The starting design is a 63-residue helical minibinder, set against a bacteriophage lysin domain-containing protein from Candidatus Kaiserbacteria (possibly just one domain of it). All structures and effects on binding here are computed, not measured, so they may be mistaken.

Target sequence: MAKKPSLEILTSYLKTIENSVGSNLFRNLYFRIKGKTVDVLEDGDLSCANYVTAILHLFDLIKERHTTVVATIDDIVKSGWYEIKKPKRGALILWGFKKKDDGTQGRHRHVGFFIDSKNAISNDSAARSVARHHPTFGTFPNGEARRDILAYYWHDKLNQR

Starting binder: NEEEEEKEEEILKEIVDEILDRFGVDDEEKAKKVVAEVKKKYPDTKIGHISDEQILEVVEEFN

Structure prediction before any mutation:
């Protein structure tokens, strides 16, 4: 017997993520702070959480939109996401701080989507837009990744179509 | 415990850096004071659960 139509959530979610590459939609978000209009995402420099939470919110996989990684991780855990050891296409990736050429590190963790062993999708500060890139963000001459992967997350809604 | 305290310190550092880089506060000591005021205003909220809106409210009121 034919079933009523239902949302193919994983397929739609993955397609939305892939179609978002190159997008400027998540670059900016303005708040009024002390009487001034401020872009709290610094024109795409700090937009990774805004991007990820927009996608997740579209599919009811998170409670709220967020501009910070801290708030994003807190909300995804409360929304039923859990750590997994082996990544799957569409898993969330939490990265550590960017390792810089001068031996210092950046000030913000990073969040995005896993695609495969050579591809992730996240807001890229250099492009100031959503980009497909290597999960390492590139390597130093000694082979070390520019960002370490701290965790992968999954949601059981994505196990069902 | 010691691991929980280390995680909270890392979260605190990250929040201070978010304030410095996003929310119009250009001095690390001021950013730390903002976090302290948020914690005072919202004492039941764990450091990892402080929202953007709570931070911005304090930034707006802070000198």
């Amino acid at each position: 017997m034919a079933k009523k139509p239902s949302l193919e959530i994983l397929t739609s979610y993955l397609k939305t993520i892939e179609n978002s590459v190159g997008s400027n939609l998540f670059r900016n978000l303005y708040f009024r702070i002390k009487g001034k209009t401020v872009d709290v995402l610094e024109d795409g420099d700090l937009s990774c959480a805004n991007y990820v939470t927009a996608i997740l919110h579209l599919f009811d996989l998170i409670k709220e939109r967020h501009t910070t990684v801290v708030a994003t991780i807190d909300d995804i855990v409360k929304s039923g996401w859990y750590e997994i050891k082996k990544p799957k296409r569409g898993a969330l990736i939490l990265w550590g701080f960017k390792k810089k050429d001068d031996g210092t590190q950046g000030r913000h963790r990073h969040v995005g989507f896993f695609i495969d062993s050579k591809n992730a999708i996240s807001n890229d500060s250099a492009a100031r837009s959503v980009a497909r890139h290597h999960p390492t963000f590139g390597t130093f001459p000694n082979g070390e990744a520019r960002r370490d992967i701290l965790a992968y997350y999954w949601h059981d809604k994505l196990n069902q179509r | 415990n010691e691991e929980e305290e280390e995680k909270e310190e890392e979260i605190l550092k990250e929040i201070v850096d978010e304030i410095l880089d996003r929310f119009g506060v250009d001095d690390e000591e001021k950013a730390k004071k903002v976090v302290a005021e948020v914690k005072k205003k919202y004492p039941d909220t764990k450091i990892g659960h402080i929202s953007d809106e709570q931070i911005l409210e304090v930034v707006e009121e802070f000198n």

The binder's first helix runs past the target's V70 and R107–R109 loop, presenting E14, D17, E18 and D21. Binder R22 reaches the target backbone at V40, L46 and T67, while binder H49 meets target D74 and K78. The third helix lies along the target's F31–K34 stretch. Each design below makes one change to the binder and is compared with the running best.

L56V, in the third helix, is predicted to be strongly beneficial. Both side chains touch the target's F31 and I33, but with valine, binder D52 and E53 also reach F31 and binder F23 reaches I33. The smaller side chain probably lets the helix settle closer, outweighing a lost hydrogen bond from D52 to the target's T67 backbone. V56 is carried forward.

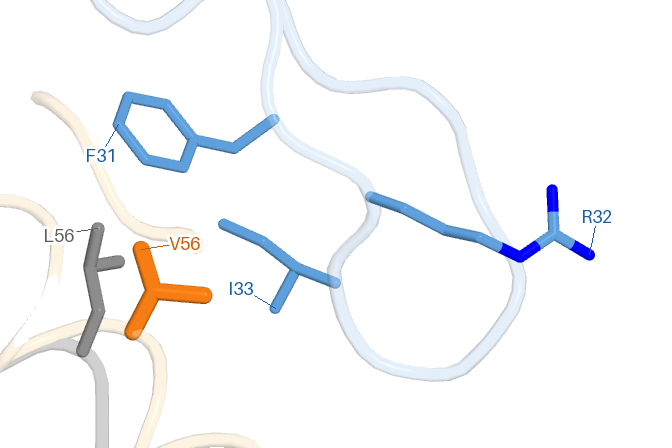
L56V beside target F31, R32 and I33, with the old side chain in gray, the new one in orange and target residues in blue. Dashes in these pictures mark polar contacts in a single prediction; the description keeps to bonds found in a majority of the models.

E10F ranks lower and is dropped. Neither residue makes lasting contact with the target, but binder E18 and D21 lose their hydrogen bonds to target H108, and E18 turns to the target's V69–V70 backbone. The cost may lie in that rearrangement, though its cause is unclear.

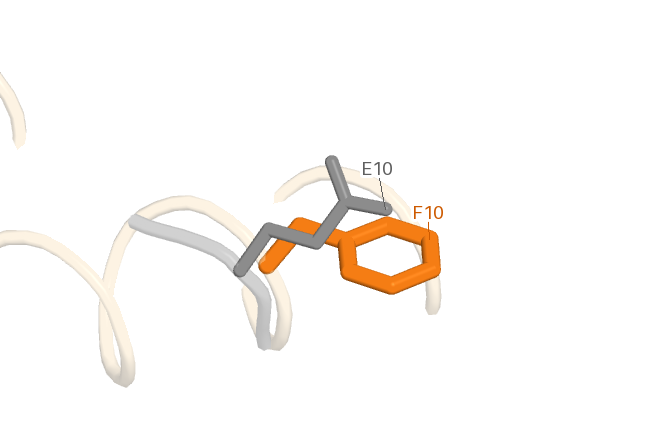
E10F, with no target residue near enough to draw.

E60N comes out ahead in the prediction and is kept. Asparagine preserves the contact with target I33 and the hydrogen bond to the K34 backbone, and adds one to the R32 backbone. Binder D52 also regains its bond to the T67 backbone. An amide can both donate and accept hydrogen bonds, which plausibly suits an exposed strand edge.

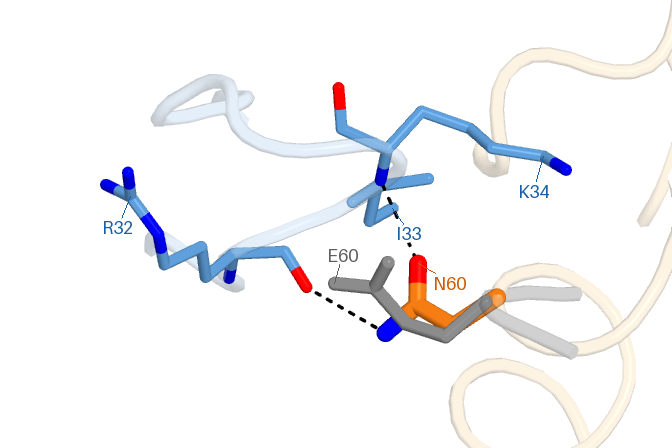
E60N alongside target R32, I33 and K34.

R22M is expected to be a much weaker binder, so arginine stays. Methionine still touches target V40 and T67, but cannot replace arginine's hydrogen bonds to the backbone of V40, L46 and T67. The salt bridge from binder D17 to target R107 disappears too, suggesting that R22 holds the whole helix in position.

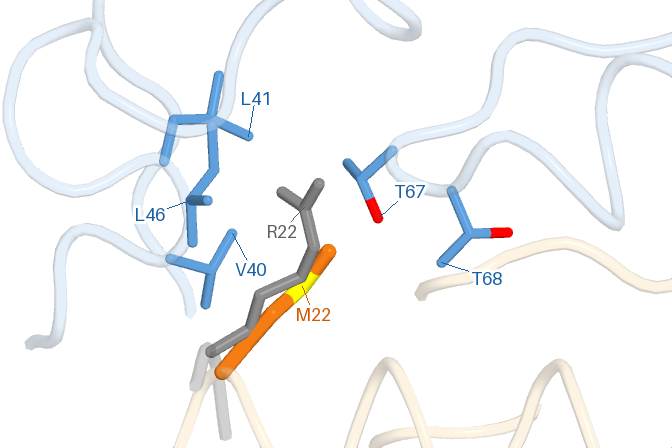
R22M among target V40, L41, L46, T67 and T68.

With F23Y, predicted binding is essentially unchanged, and the running best stands. Either ring rests against the target's I33 and V40. Contacts elsewhere come and go, but the added hydroxyl finds no partner of its own.

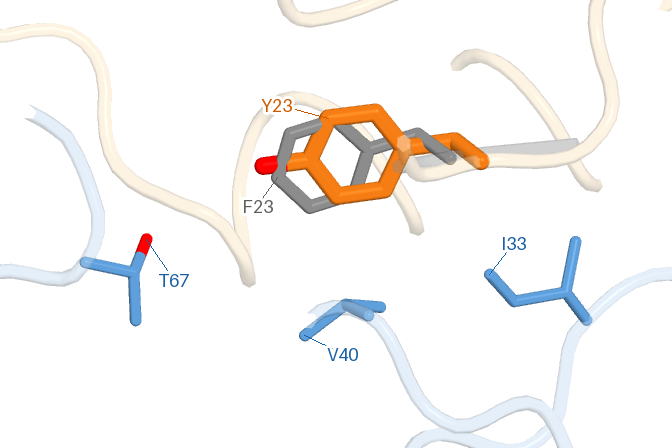
F23Y near target I33, V40 and T67.

E14K is predicted to be strongly deleterious and is discarded. Glutamate lies against target V70 and forms a salt bridge with R109, whereas the lysine design cannot be placed reliably on the target. Turning that attraction into repulsion is the likely cause.

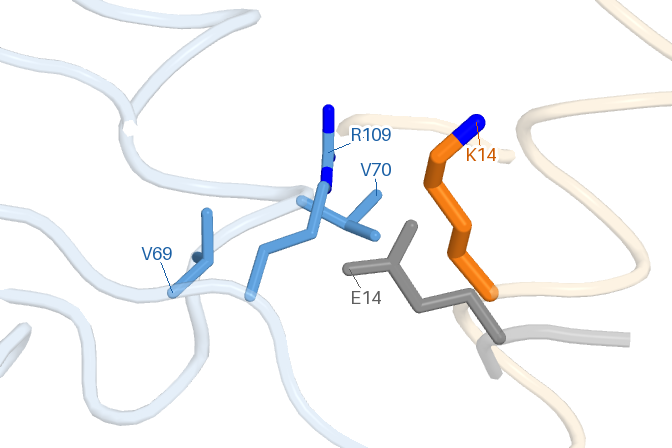
E14K with target V69, V70 and R109.

N60K ranks far lower, so asparagine remains. The modelled binding position becomes too uncertain to read contacts from. Lysine may be a poor substitute for the amide's backbone hydrogen bonds, and it would bring positive charge close to the target's R32 and K34.

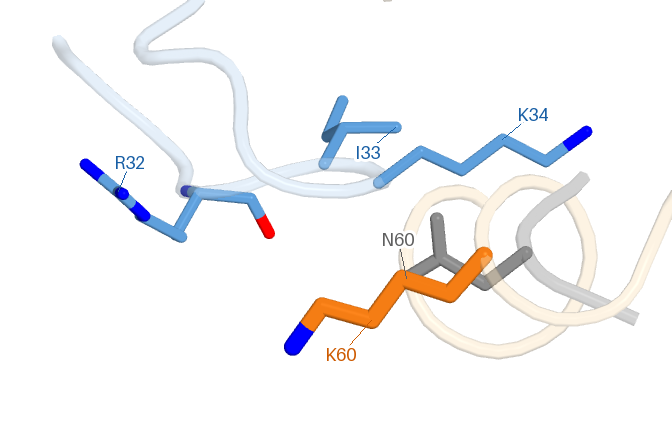
N60K next to target R32, I33 and K34.

D52E reduces predicted binding and is not kept. Glutamate still touches target F31 and T67, but loses aspartate's hydrogen bonds to T67, including the one to its backbone. The charge is the same, so the extra methylene probably puts the carboxylate out of register.

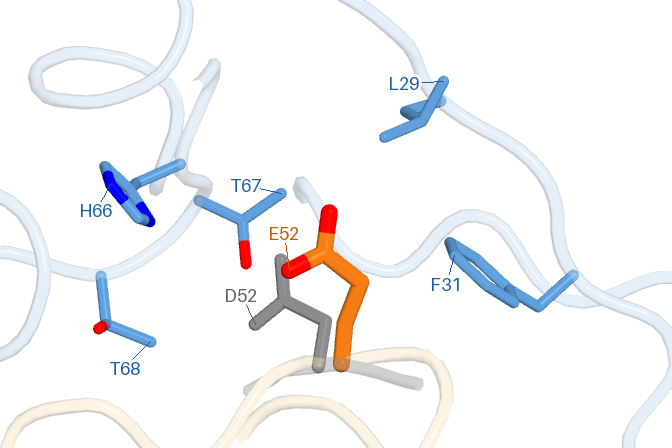
D52E amid target L29, F31, H66, T67 and T68.

V59I is predicted to be neutral, and valine stays. Valine's hydrogen bond to target K34 comes from its own backbone, while isoleucine only grazes I33 and K34. Binder D52 also loses its bond to the T67 backbone. The extra bulk seems to find little to grip.

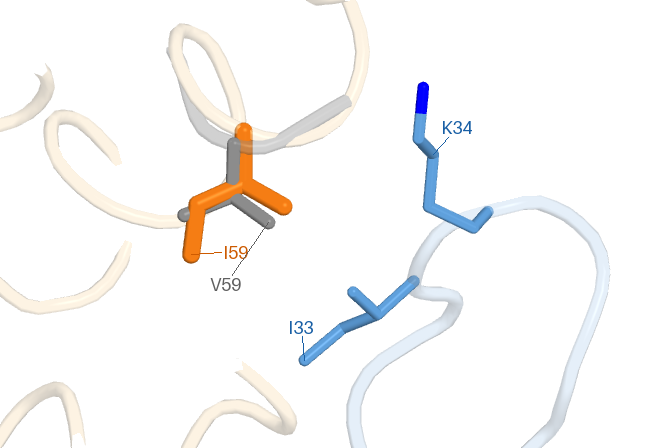
V59I by target I33 and K34.

V56L, restoring the original residue, comes out far behind in the prediction, and V56 is retained. Leucine still meets target F31 and I33, but binder D52 and E53 lose touch with F31. This mirrors the earlier result and supports the idea that leucine props the helix away.

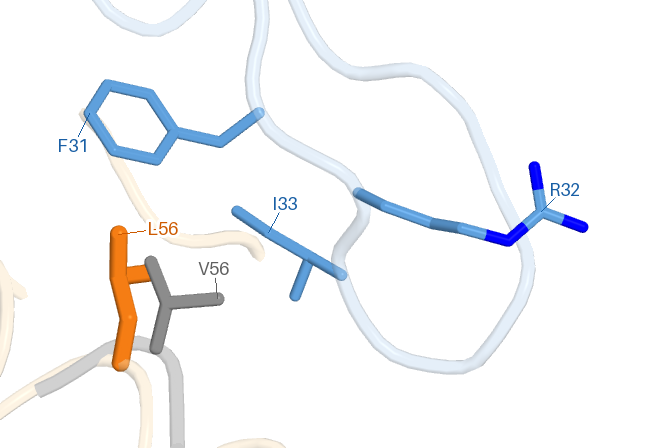
V56L against target F31, R32 and I33.

E18D improves predicted binding and joins the running best. Aspartate touches target T68 and hydrogen bonds to H108, just as glutamate does, so the contacts do not explain the gain. A shorter side chain may give up less flexibility to make the same bond.

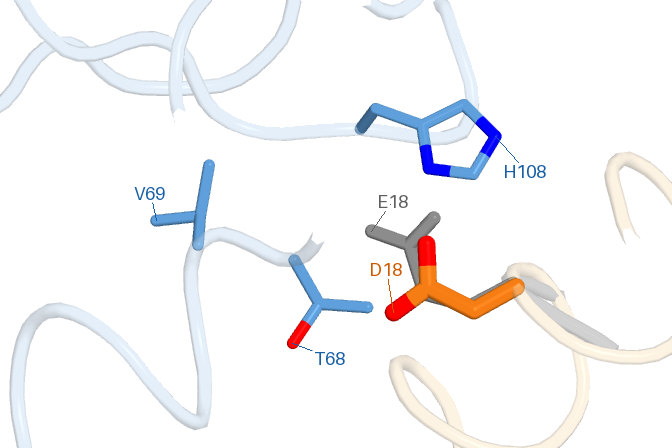
E18D with target T68, V69 and H108.

H49S is expected to be a stronger binder and is also carried forward. Histidine leans on target D74 and hydrogen bonds to it, while serine hydrogen bonds to both D74 and K78. A small hydroxyl that can donate and accept appears to suit this oppositely charged pair.

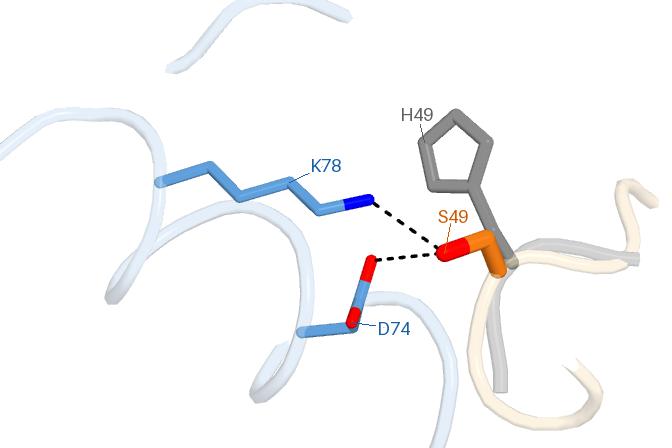
H49S facing target D74 and K78.

With D17F, predicted binding is sharply reduced, so aspartate stays. The salt bridge to target R107 is gone, and phenylalanine finds no stable contact in its place. Binder E14 also loses target R109, while binder I11 and I15 pick up target D74 and A71. The helix seems to slide away from the basic loop.

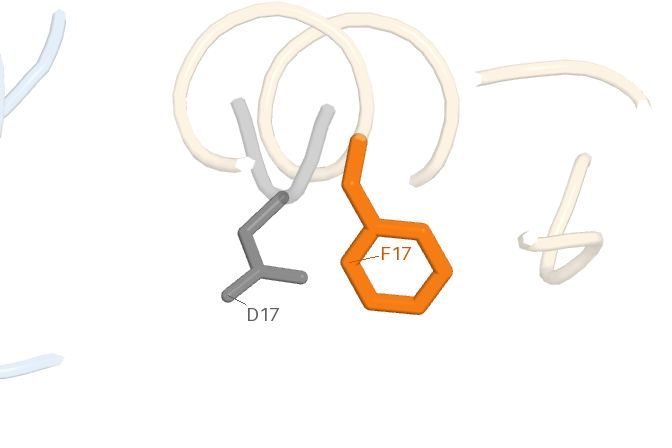
D17F, with the old binder laid onto the new pose and no target residue near enough to draw.

R22M, now made on the running best containing D18 and S49, again ranks far lower and is dropped. This time the model finds no dependable placement for the binder. The intervening changes apparently cannot make up for arginine's hydrogen bonds to the target backbone.

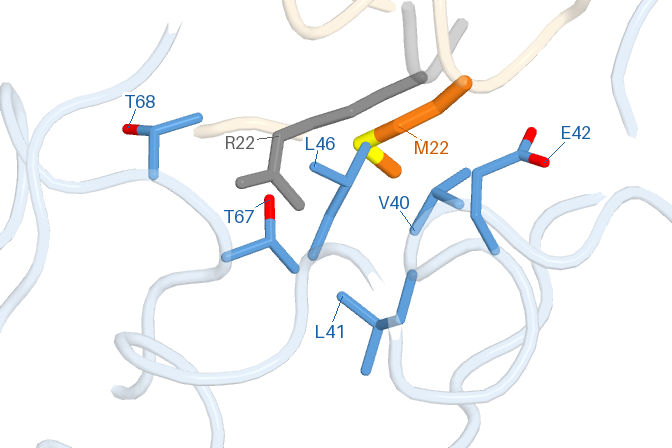
R22M laid onto the earlier design's pose, with target V40, L41, E42, L46, T67 and T68.

K30E, in the second helix, ranks about level and is not adopted. Lysine has no persistent partner on the target, and glutamate gains a salt bridge to K34. However, the backbone of binder F62 loses its hydrogen bond to that same residue, so the effects may cancel.

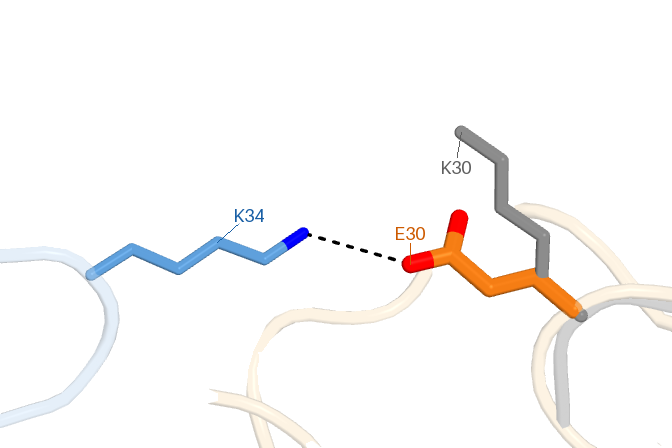
K30E near target K34.

I11L leaves predicted binding about the same, and isoleucine is retained. Leucine makes fuller contact with target V70, which isoleucine only brushes in the running best, but that brings no clear benefit.

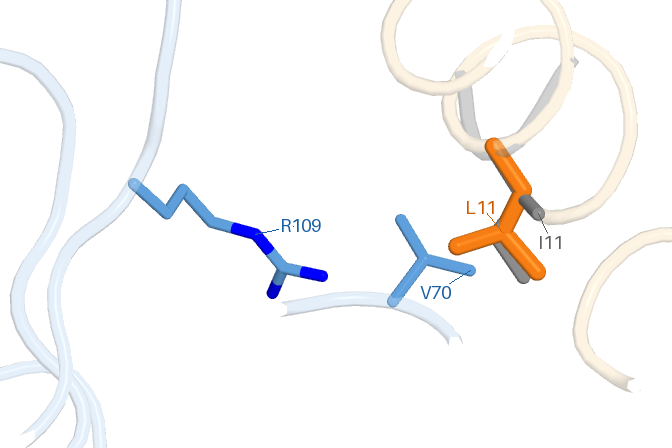
I11L with target V70 and R109.

I47V is predicted to be neutral and is not kept. Neither side chain at this loop position consistently reaches the target, so removing a methyl group probably matters little to the interface.

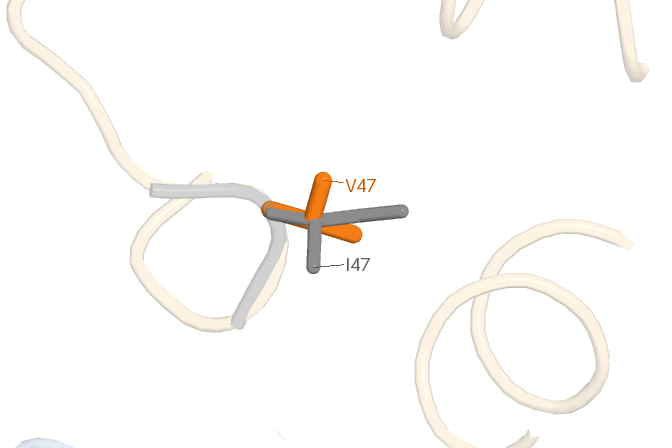
I47V, with no target residue close enough to show.

The best design overall combines E18D, H49S, L56V and E60N. It is expected to be a much stronger binder than the start, and its interface is predicted with confidence.

Final binder: NEEEEEKEEEILKEIVDDILDRFGVDDEEKAKKVVAEVKKKYPDTKIGSISDEQIVEVVNEFN

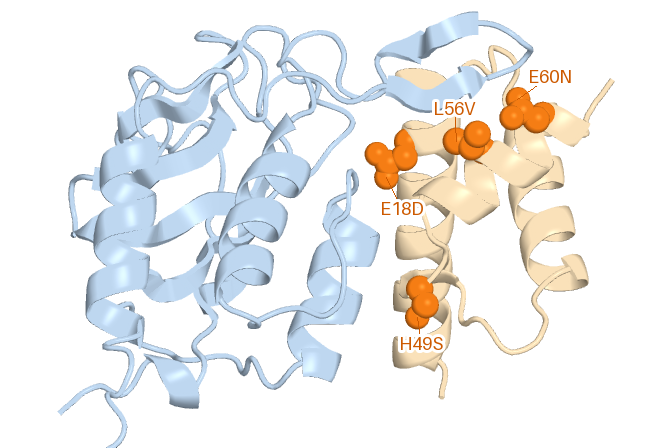
The final complex, with the target in pale blue, the binder in pale orange and the side chains that differ from the start as orange spheres.

For this target, the predictions favor an acidic face on the binder's first helix. E14 pairs with target R109, D17 and D21 pair with R107, and D18 and D21 hydrogen bond to H108. Binder R22 appears to anchor that helix through the target backbone at V40, L46 and T67. Elsewhere, compact side chains are favored: valine at binder position 56 against target F31 and I33, aspartate at 52 for T67, asparagine at 60 for the R32 and K34 backbone, and serine at 49 for D74 and K78. Either phenylalanine or tyrosine at binder position 23 covers target I33 and V40.

The predictions argue against lysine at binder positions 14 and 60, hydrophobic replacements for D17 or R22, longer side chains at 52 and 56, and phenylalanine at 10. The changes tried at 11, 30, 47 and 59 make little predicted difference, even where they add a contact.